A phenylalanine on a loop is the only aromatic residue in this site on a MoaD/ThiS family protein from Thermomonas. The binder is a nanobody. Every structure and binding outcome here is computed, and none comes from measurement.

Target: MNITLQLFGRFRDFADAPELHLELPGVTTTAEFRAGFEAWARAHWPDAAIALLQASAIATDTTLLHPRTPLPADGRLALLPPVSGG

Starting nanobody: QVQLQESGGGLVQAGGSLRLSCAASGRIFSRNAMGWFRQAPGKEREFVAAVKWSDGSTYYADSVKGRFTISRDNAKNTVFLQMNSLKPEDTAVYYCAGTGANTLGPFEQMYDYWGKGTQVTVSS

A model of the two together, with the target as the first chain:
């Protein structure tokens, strides 16, 4: 599945562009995406980014995605860091 | 750096109207959308409305649909929030926010730059 992952907050510090384009075969749910993306991130991002990822939400433009929710058909996701009180 | 300046806040009686403006200045970017958030005392900041610069498409929180209208003026780098039928529960500091991301979403993490806010007080 082809994924366009929008990056926000500190995640933009780990990438050259505000979006990642990923090819994750066999991924259909948000939980499967999170697992596949975490594996990718461990290979490409520092350990601090992994901790941030584990505290972050996966969403569409308008909706937080539950782990069992199927990914949107257009493959467009947002990675939302935690709101840090401000 | 982008700077956002809100104006048009004030005191108004319930049932009244106010129009907020947000002017964007400074070095801009990849602007895609602007929005309004609000924070009442003791509450979390909440999304109000957003508009895309390109086509004027909009997205509203359910609590303001039918009463508030967001619009933009591309030539002036300005967005507006027309607030009609105001209620005491609309009392809050209203923040303008902008994003270069391709989104109209309600999540504050999506917004890269923020104004300092303008107070809106609706008396009963």
């Amino acid at each position: 599945m082809n994924i366009t992952l929008q990056l926000f907050g500190r995640f933009r510090d780990f990438a050259d562009a505000p979006e990642l384009h990923l090819e994750l075969p066999g991924v259909t749910t948000t939980a499967e995406f999170r697992a596949g993306f975490e594996a990718w991130a461990r290979a490409h991002w520092p350990d601090a980014a992994i901790a941030l990822l584990q505290a972050s939400a996966i969403a569409t433009d308008t909706t937080l995605l539950h782990p069992r929710t199927p990914l949107p058909a257009d493959g467009r996701l947002a990675l939302l860091p935690p709101v840090s009180g401000g | 750096q982008v700077q956002l300046q809100e104006s048009g806040g004030g005191l108004v009686q319930a049932g009244g109207s106010l129009r907020l403006s947000c002017a964007a200045s400074g070095r801009i970017f990849s602007r895609n959308a602007m929005g309004w958030f609000r924070q009442a005392p003791g509450k979390e900041r909440e999304f109000v409305a957003a508009v895309k610069w390109s086509d004027g498409s909009t997205y509203y929180a359910d609590s303001v649909k039918g009463r508030f209208t967001i619009s933009r003026d591309n030539a002036k780098n300005t967005v507006f929030l027309q607030m009609n039928s105001l209620k005491p529960e609309d009392t809050a500091v209203y923040y303008c926010a902008g994003t270069g991301a391709n989104t109209l979403g309600p999540f504050e993490q999506m917004y890269d730059y923020w104004g300092k806010g303008t107070q809106v007080t609706v008396s009963s």

Numbering runs sequentially along each chain, without an antibody scheme. Edited positions belong to the binder and the residues they contact to the target. Position 59 lies in CDR2, and all other edits fall in CDR3. Each variant is built on the working design, the best so far.

## Variant 1

The edits are G to Q at position 105, which grazes target D61, and F to Y at 107, which rests against A59, T62, T63, L64 and L80. Introducing them sharply decreases predicted affinity. No reliable complex emerges. The added hydroxyl may suit that partly hydrophobic patch poorly, or the loop may need its glycine.

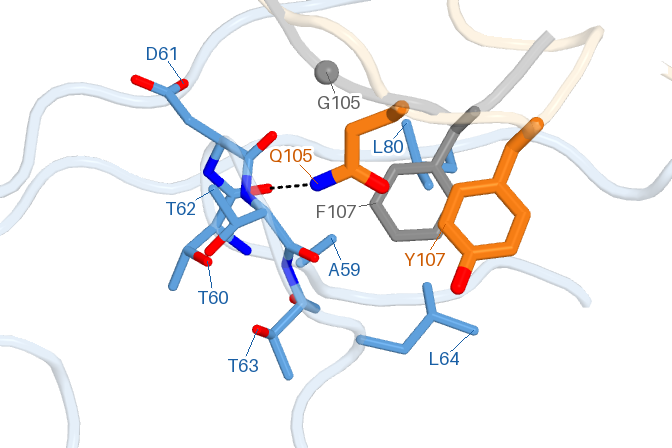
Edits F107Y and G105Q near target D61, T62, L64 and L80, with old side chains gray, new ones orange and target residues blue. Dashes in these pictures mark polar contacts in a single prediction; some don't hold up in repeat predictions, and the text doesn't count them.

## Variant 2

Two changes are made: Y to R at position 59 and P to V at 106, both lying against target T62. The predicted outcome is an improvement, and this becomes the working design. Both keep that contact, and V106 adds a backbone hydrogen bond with D61. Unlike proline, valine has an amide hydrogen to donate, which may explain the gain, though the arginine could contribute.

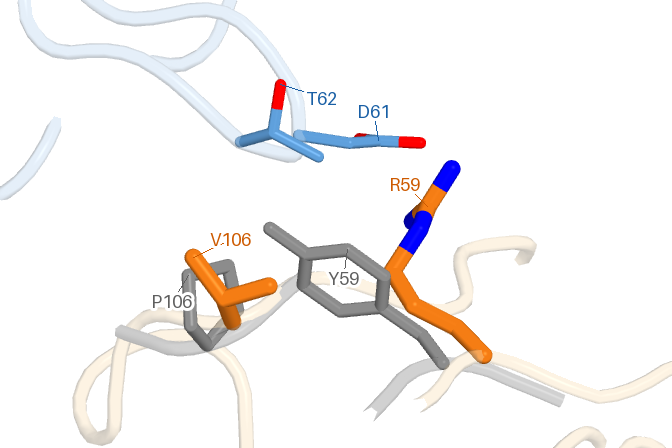
Edits P106V and Y59R beside target D61 and T62.

## Variant 3

This variant takes N to S at position 102, which brushes target Q6 and R76, and E to K at 108, which touches V83. Relative to the working design, it is predicted to bind about the same and is set aside. Both positions keep their partners, although binder Q109 no longer leans on P81. Charge at 108 seems to matter little, plausibly because valine is neutral.

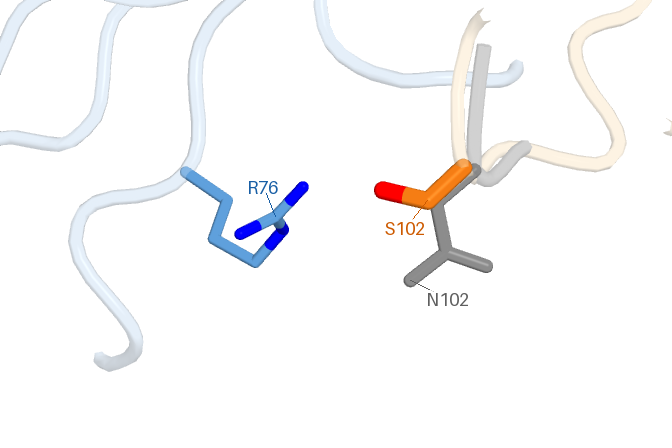
Edit N102S near target R76.

## Variant 4

The edits are T to S at position 103, hydrogen-bonded to target D61, and F to Q at 107, seated on D61 through L64 and on L80. What they do to predicted binding is reduce it greatly. The complex cannot be placed with confidence. Serine keeps a hydroxyl, so losing the aromatic ring is the likelier cause.

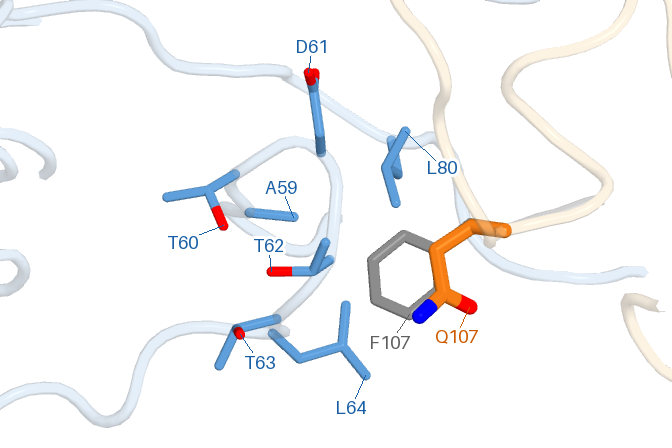
Edit F107Q near target T62, L64 and L80.

## Variant 5

Here A goes to R at position 101, which touches target F8, and Q to E at 109, which contacts L80, P81 and V83 and hydrogen-bonds to the P81 backbone. Introducing the pair decreases predicted affinity. R101 keeps F8 and bonds to the L7 and P18 backbones, but approaches the like-charged R12. E109 loses its hydrogen bond and only skims the surface. Either could be costly.

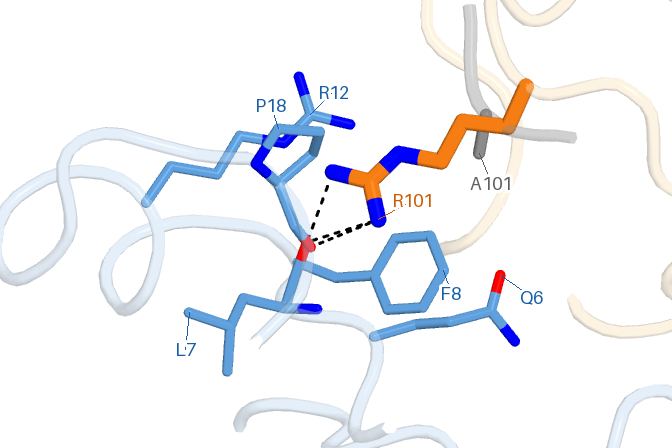
Edit A101R among target L7, F8, R12 and P18.

## Variant 6

The changes are E to Q at position 108, against target V83, and D to E at 112, salt-bridged to R12. The modelled outcome is an improvement, and both edits are carried forward. The partners stay the same, so contacts do not explain the gain. The longer glutamate may reach R12 more comfortably.

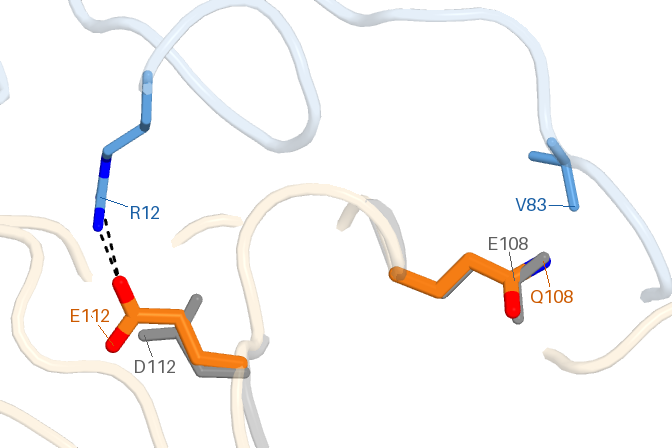
Edits D112E and E108Q with target R12 and V83.

## Variant 7

This variant takes R to V at position 59 and V to T at 106. Both old residues touch target T62, and V106 bonds to the D61 backbone. Relative to the working design, it is predicted to bind worse. T106 preserves both interactions, while V59 has no lasting contact, suggesting that valine is too short there.

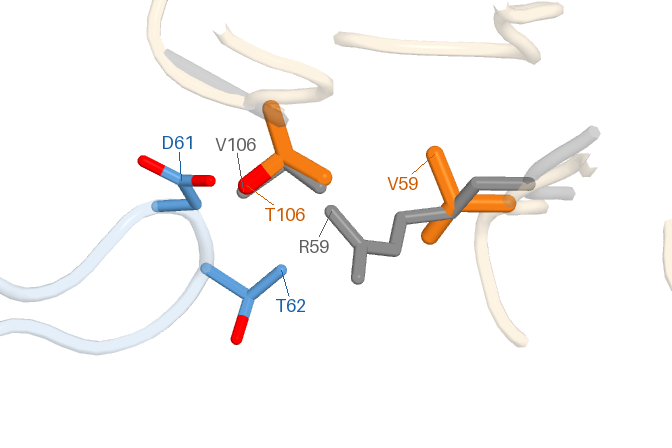
Edits V106T and R59V near target D61 and T62.

## Variant 8

The edits are G to N at position 105, grazing target D61; V to A at 106, on D61 and T62; and Q to T at 108, on V83. Their computed effect is to reduce binding greatly. No dependable arrangement is found. As in variant 1, the glycine is gone, so its flexibility may matter, but neither variant isolates it.

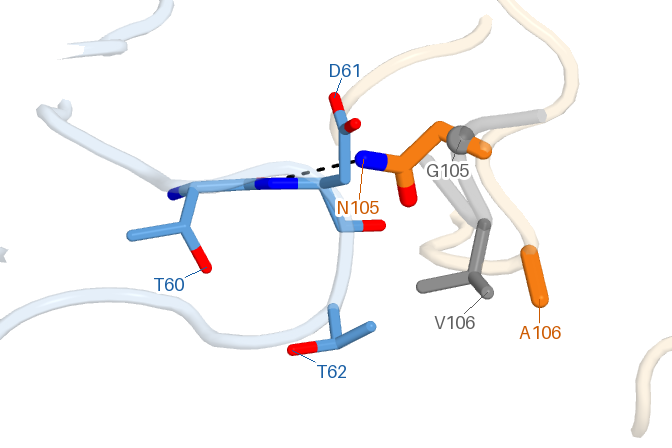
Edits G105N and V106A near target T60, D61 and T62.

## Variant 9

Here N goes to T at position 102, lightly touching target Q6, E19 and R76, and Q to E at 109, bonded to the P81 backbone. Introducing them decreases predicted affinity. E109 keeps L80 and V83 but loses P81, and binder Q108 leaves V83. Glutamate cannot donate a side-chain hydrogen bond to a backbone carbonyl, a plausible cost here and in variant 5.

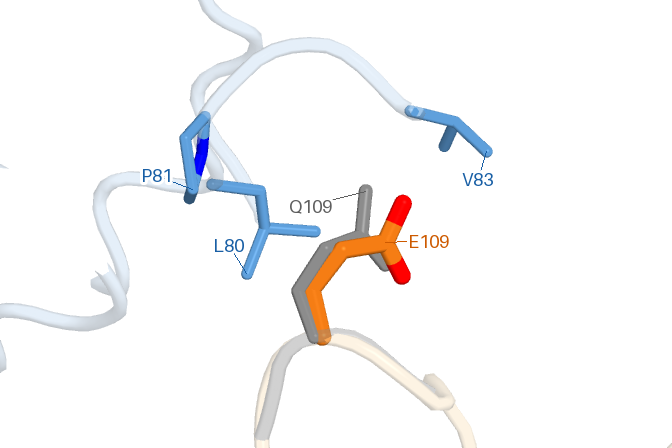
Edit Q109E beside target L80, P81 and V83.

## Variant 10

The changes are Q to K at position 109, on target L80, P81 and V83, and E to D at 112, paired with R12. The predicted outcome is a steep decline. Yet K109 bonds to the P81 and P82 backbones, D112 keeps the salt bridge, and binder R59 gains one with D61. Binder Q108 does lose V83, but the contacts hardly explain so large a drop.

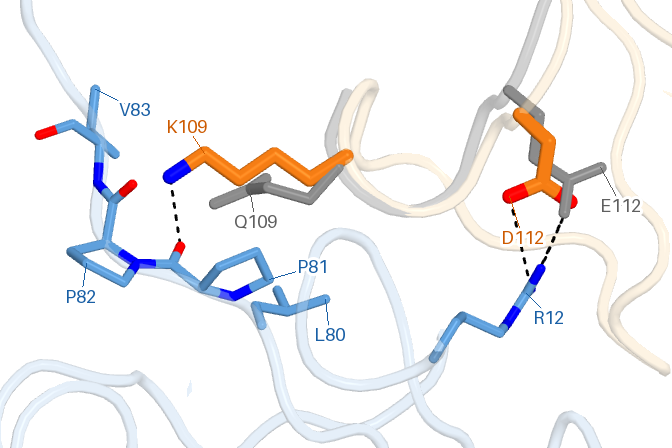
Edits Q109K and E112D with target R12, P81, P82 and V83.

## Variant 11

This variant takes L to F at position 104, which skims target D61, and V to S at 106, on D61 and T62. Its predicted binding is about level with the working design, which stays. F104 remains peripheral, and S106 keeps the backbone bond but loses T62. Binder T103 gains Q6 and F8, perhaps offsetting the loss of the salt bridge between binder E112 and R12.

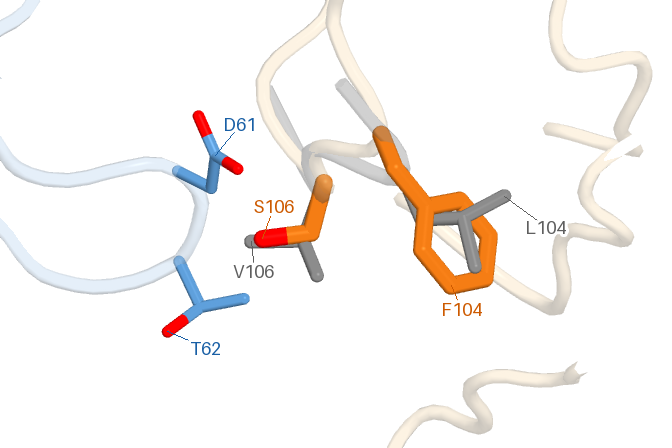
Edits V106S and L104F near target D61 and T62.

## Variant 12

The edits are R to H at position 59, on target T62; Q to M at 109, bonded to P81; and M to W at 110, against F8, D61 and L80. What they do to modelled binding is reduce it severely. The binder finds no convincing placement. Tryptophan may be too bulky, and methionine cannot supply glutamine's hydrogen bond.

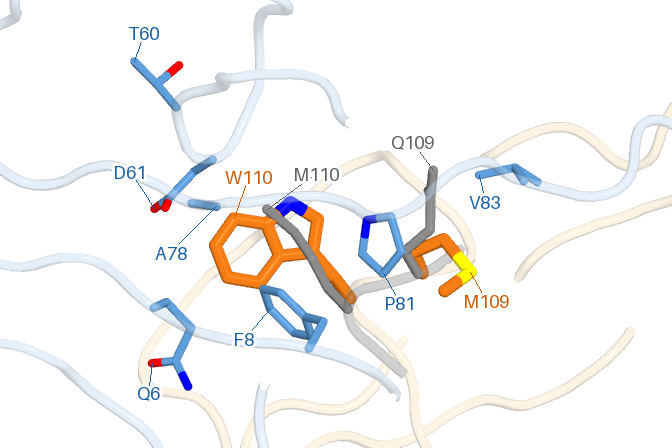
Edits M110W and Q109M near target F8, D61, P81 and V83.

## Variant 13

Here T goes to R at position 99, which has no lasting contact; A to D at 101, on target F8; and T to R at 103, bonded to D61. Introducing them increases predicted affinity, and all are carried forward. Both arginines hydrogen-bond to Q6, and R103 forms salt bridges with E19 and D61. These gains presumably outweigh the lost F8 contact and the like charges of D101 near E19 and R103 near R76.

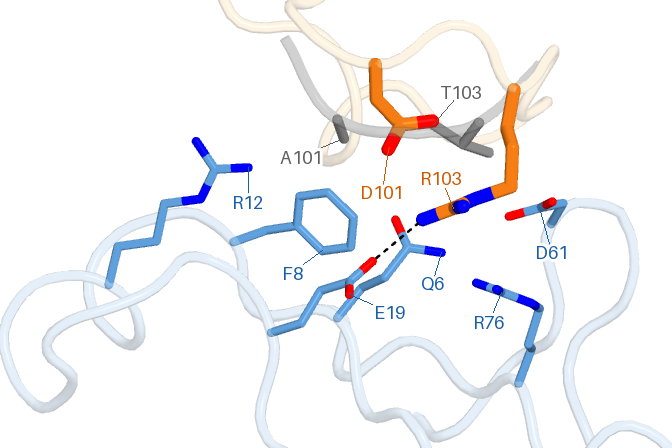
Edits T103R and A101D among target Q6, F8, E19, D61 and R76.

## Variant 14

The changes are R to L at position 103, bridging target E19 and D61; F to Y at 107, on the L64 and L80 patch; and Q to E at 109, bonded to P81. The predicted outcome is a large decline, with no trustworthy complex. Leucine cannot form salt bridges, and the other edits have appeared in weaker variants, so the cause is unresolved.

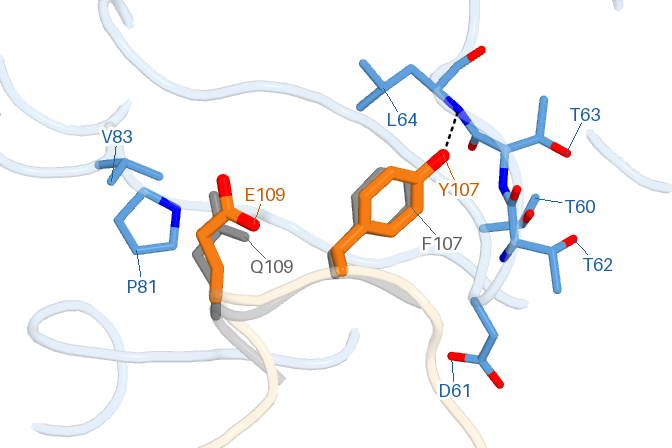
Edits F107Y and Q109E near target T62, L64, P81 and V83.

## Variant 15

This variant takes R to N at position 99, bonded to target Q6; F to N at 107, against L64 and L80; and E to Y at 112, paired with R12. Relative to the working design, it is expected to bind far worse. Its placement is uncertain, plausibly because hydrophobic contact and a charge pair go together.

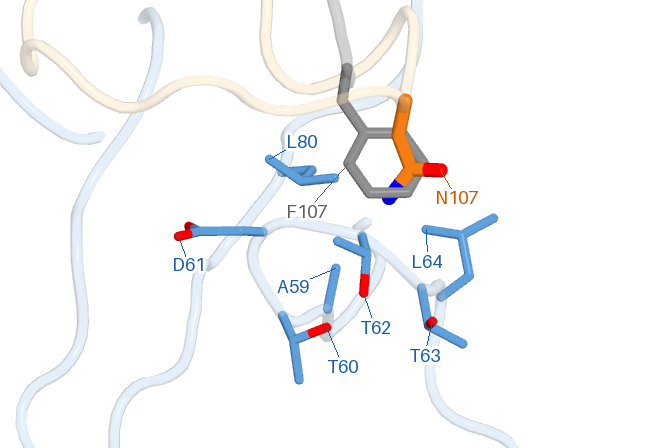
Edit F107N near target A59, T62, L64 and L80.

## Variant 16

The edits are R to Q at position 103, between target E19 and D61; F to M at 107, on L64 and L80; and M to W at 110, beside F8. Their predicted effect is to reduce binding greatly. No credible complex results. Lost charge, a lost ring or crowding by tryptophan could each be responsible.

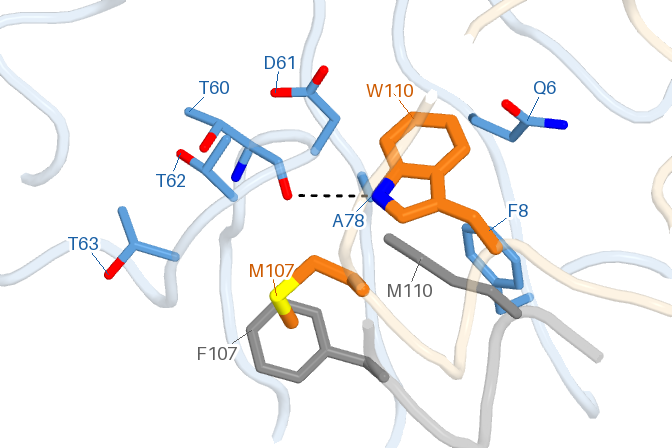
Edits M110W and F107M near target F8, D61 and T62.

## Variant 17

Here R goes to F at position 103, paired with target E19 and D61; V to I at 106, on D61 and T62; and F to I at 107, against L64 and L80. Introducing them sharply decreases predicted affinity and leaves the complex unresolved. Isoleucine may fit less well than a flat ring, though the lost salt bridges confound that reading.

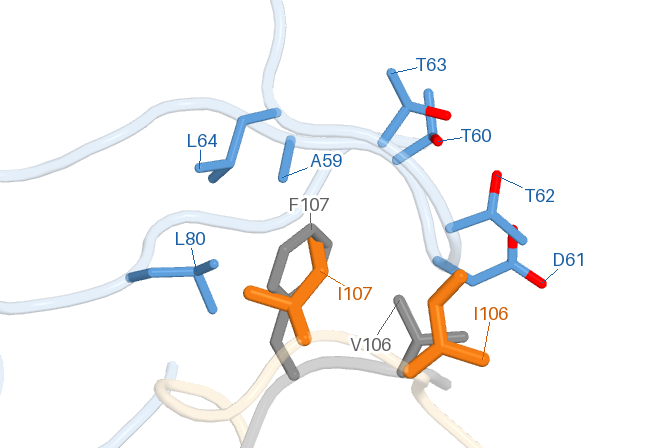
Edits F107I and V106I near target D61, T62, L64 and L80.

## The final design and the site

The best design is variant 13, which also carries the edits of variants 2 and 6. It is predicted to bind far better than the start, with a confidently modelled interface.

Final nanobody: QVQLQESGGGLVQAGGSLRLSCAASGRIFSRNAMGWFRQAPGKEREFVAAVKWSDGSTRYADSVKGRFTISRDNAKNTVFLQMNSLKPEDTAVYYCAGRGDNRLGVFQQMYEYWGKGTQVTVSS

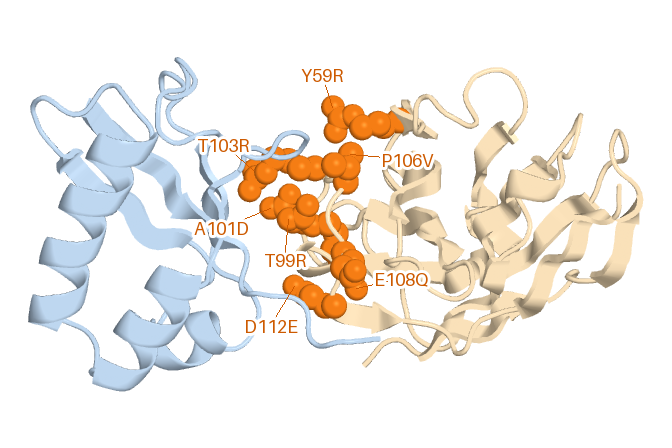
The final complex, with the target pale blue, the binder pale orange and side chains differing from the start as orange spheres.

The predictions favor keeping binder F107 on the target patch around L64 and L80, M110 against F8, and a neutral hydrogen-bond donor, Q109, at the P81 backbone. They favor arginines at 99 and 103 facing target Q6, E19 and D61, glutamate at 112 opposite R12, a residue at 106 able to bond to the D61 backbone, and a side chain at 59 long enough to reach T62. Positions 102, 104 and 108 look more tolerant.

They disfavor replacing binder F107 or G105, tryptophan at 110, and either charge at 109. Every edit came with others, so these preferences remain inferences.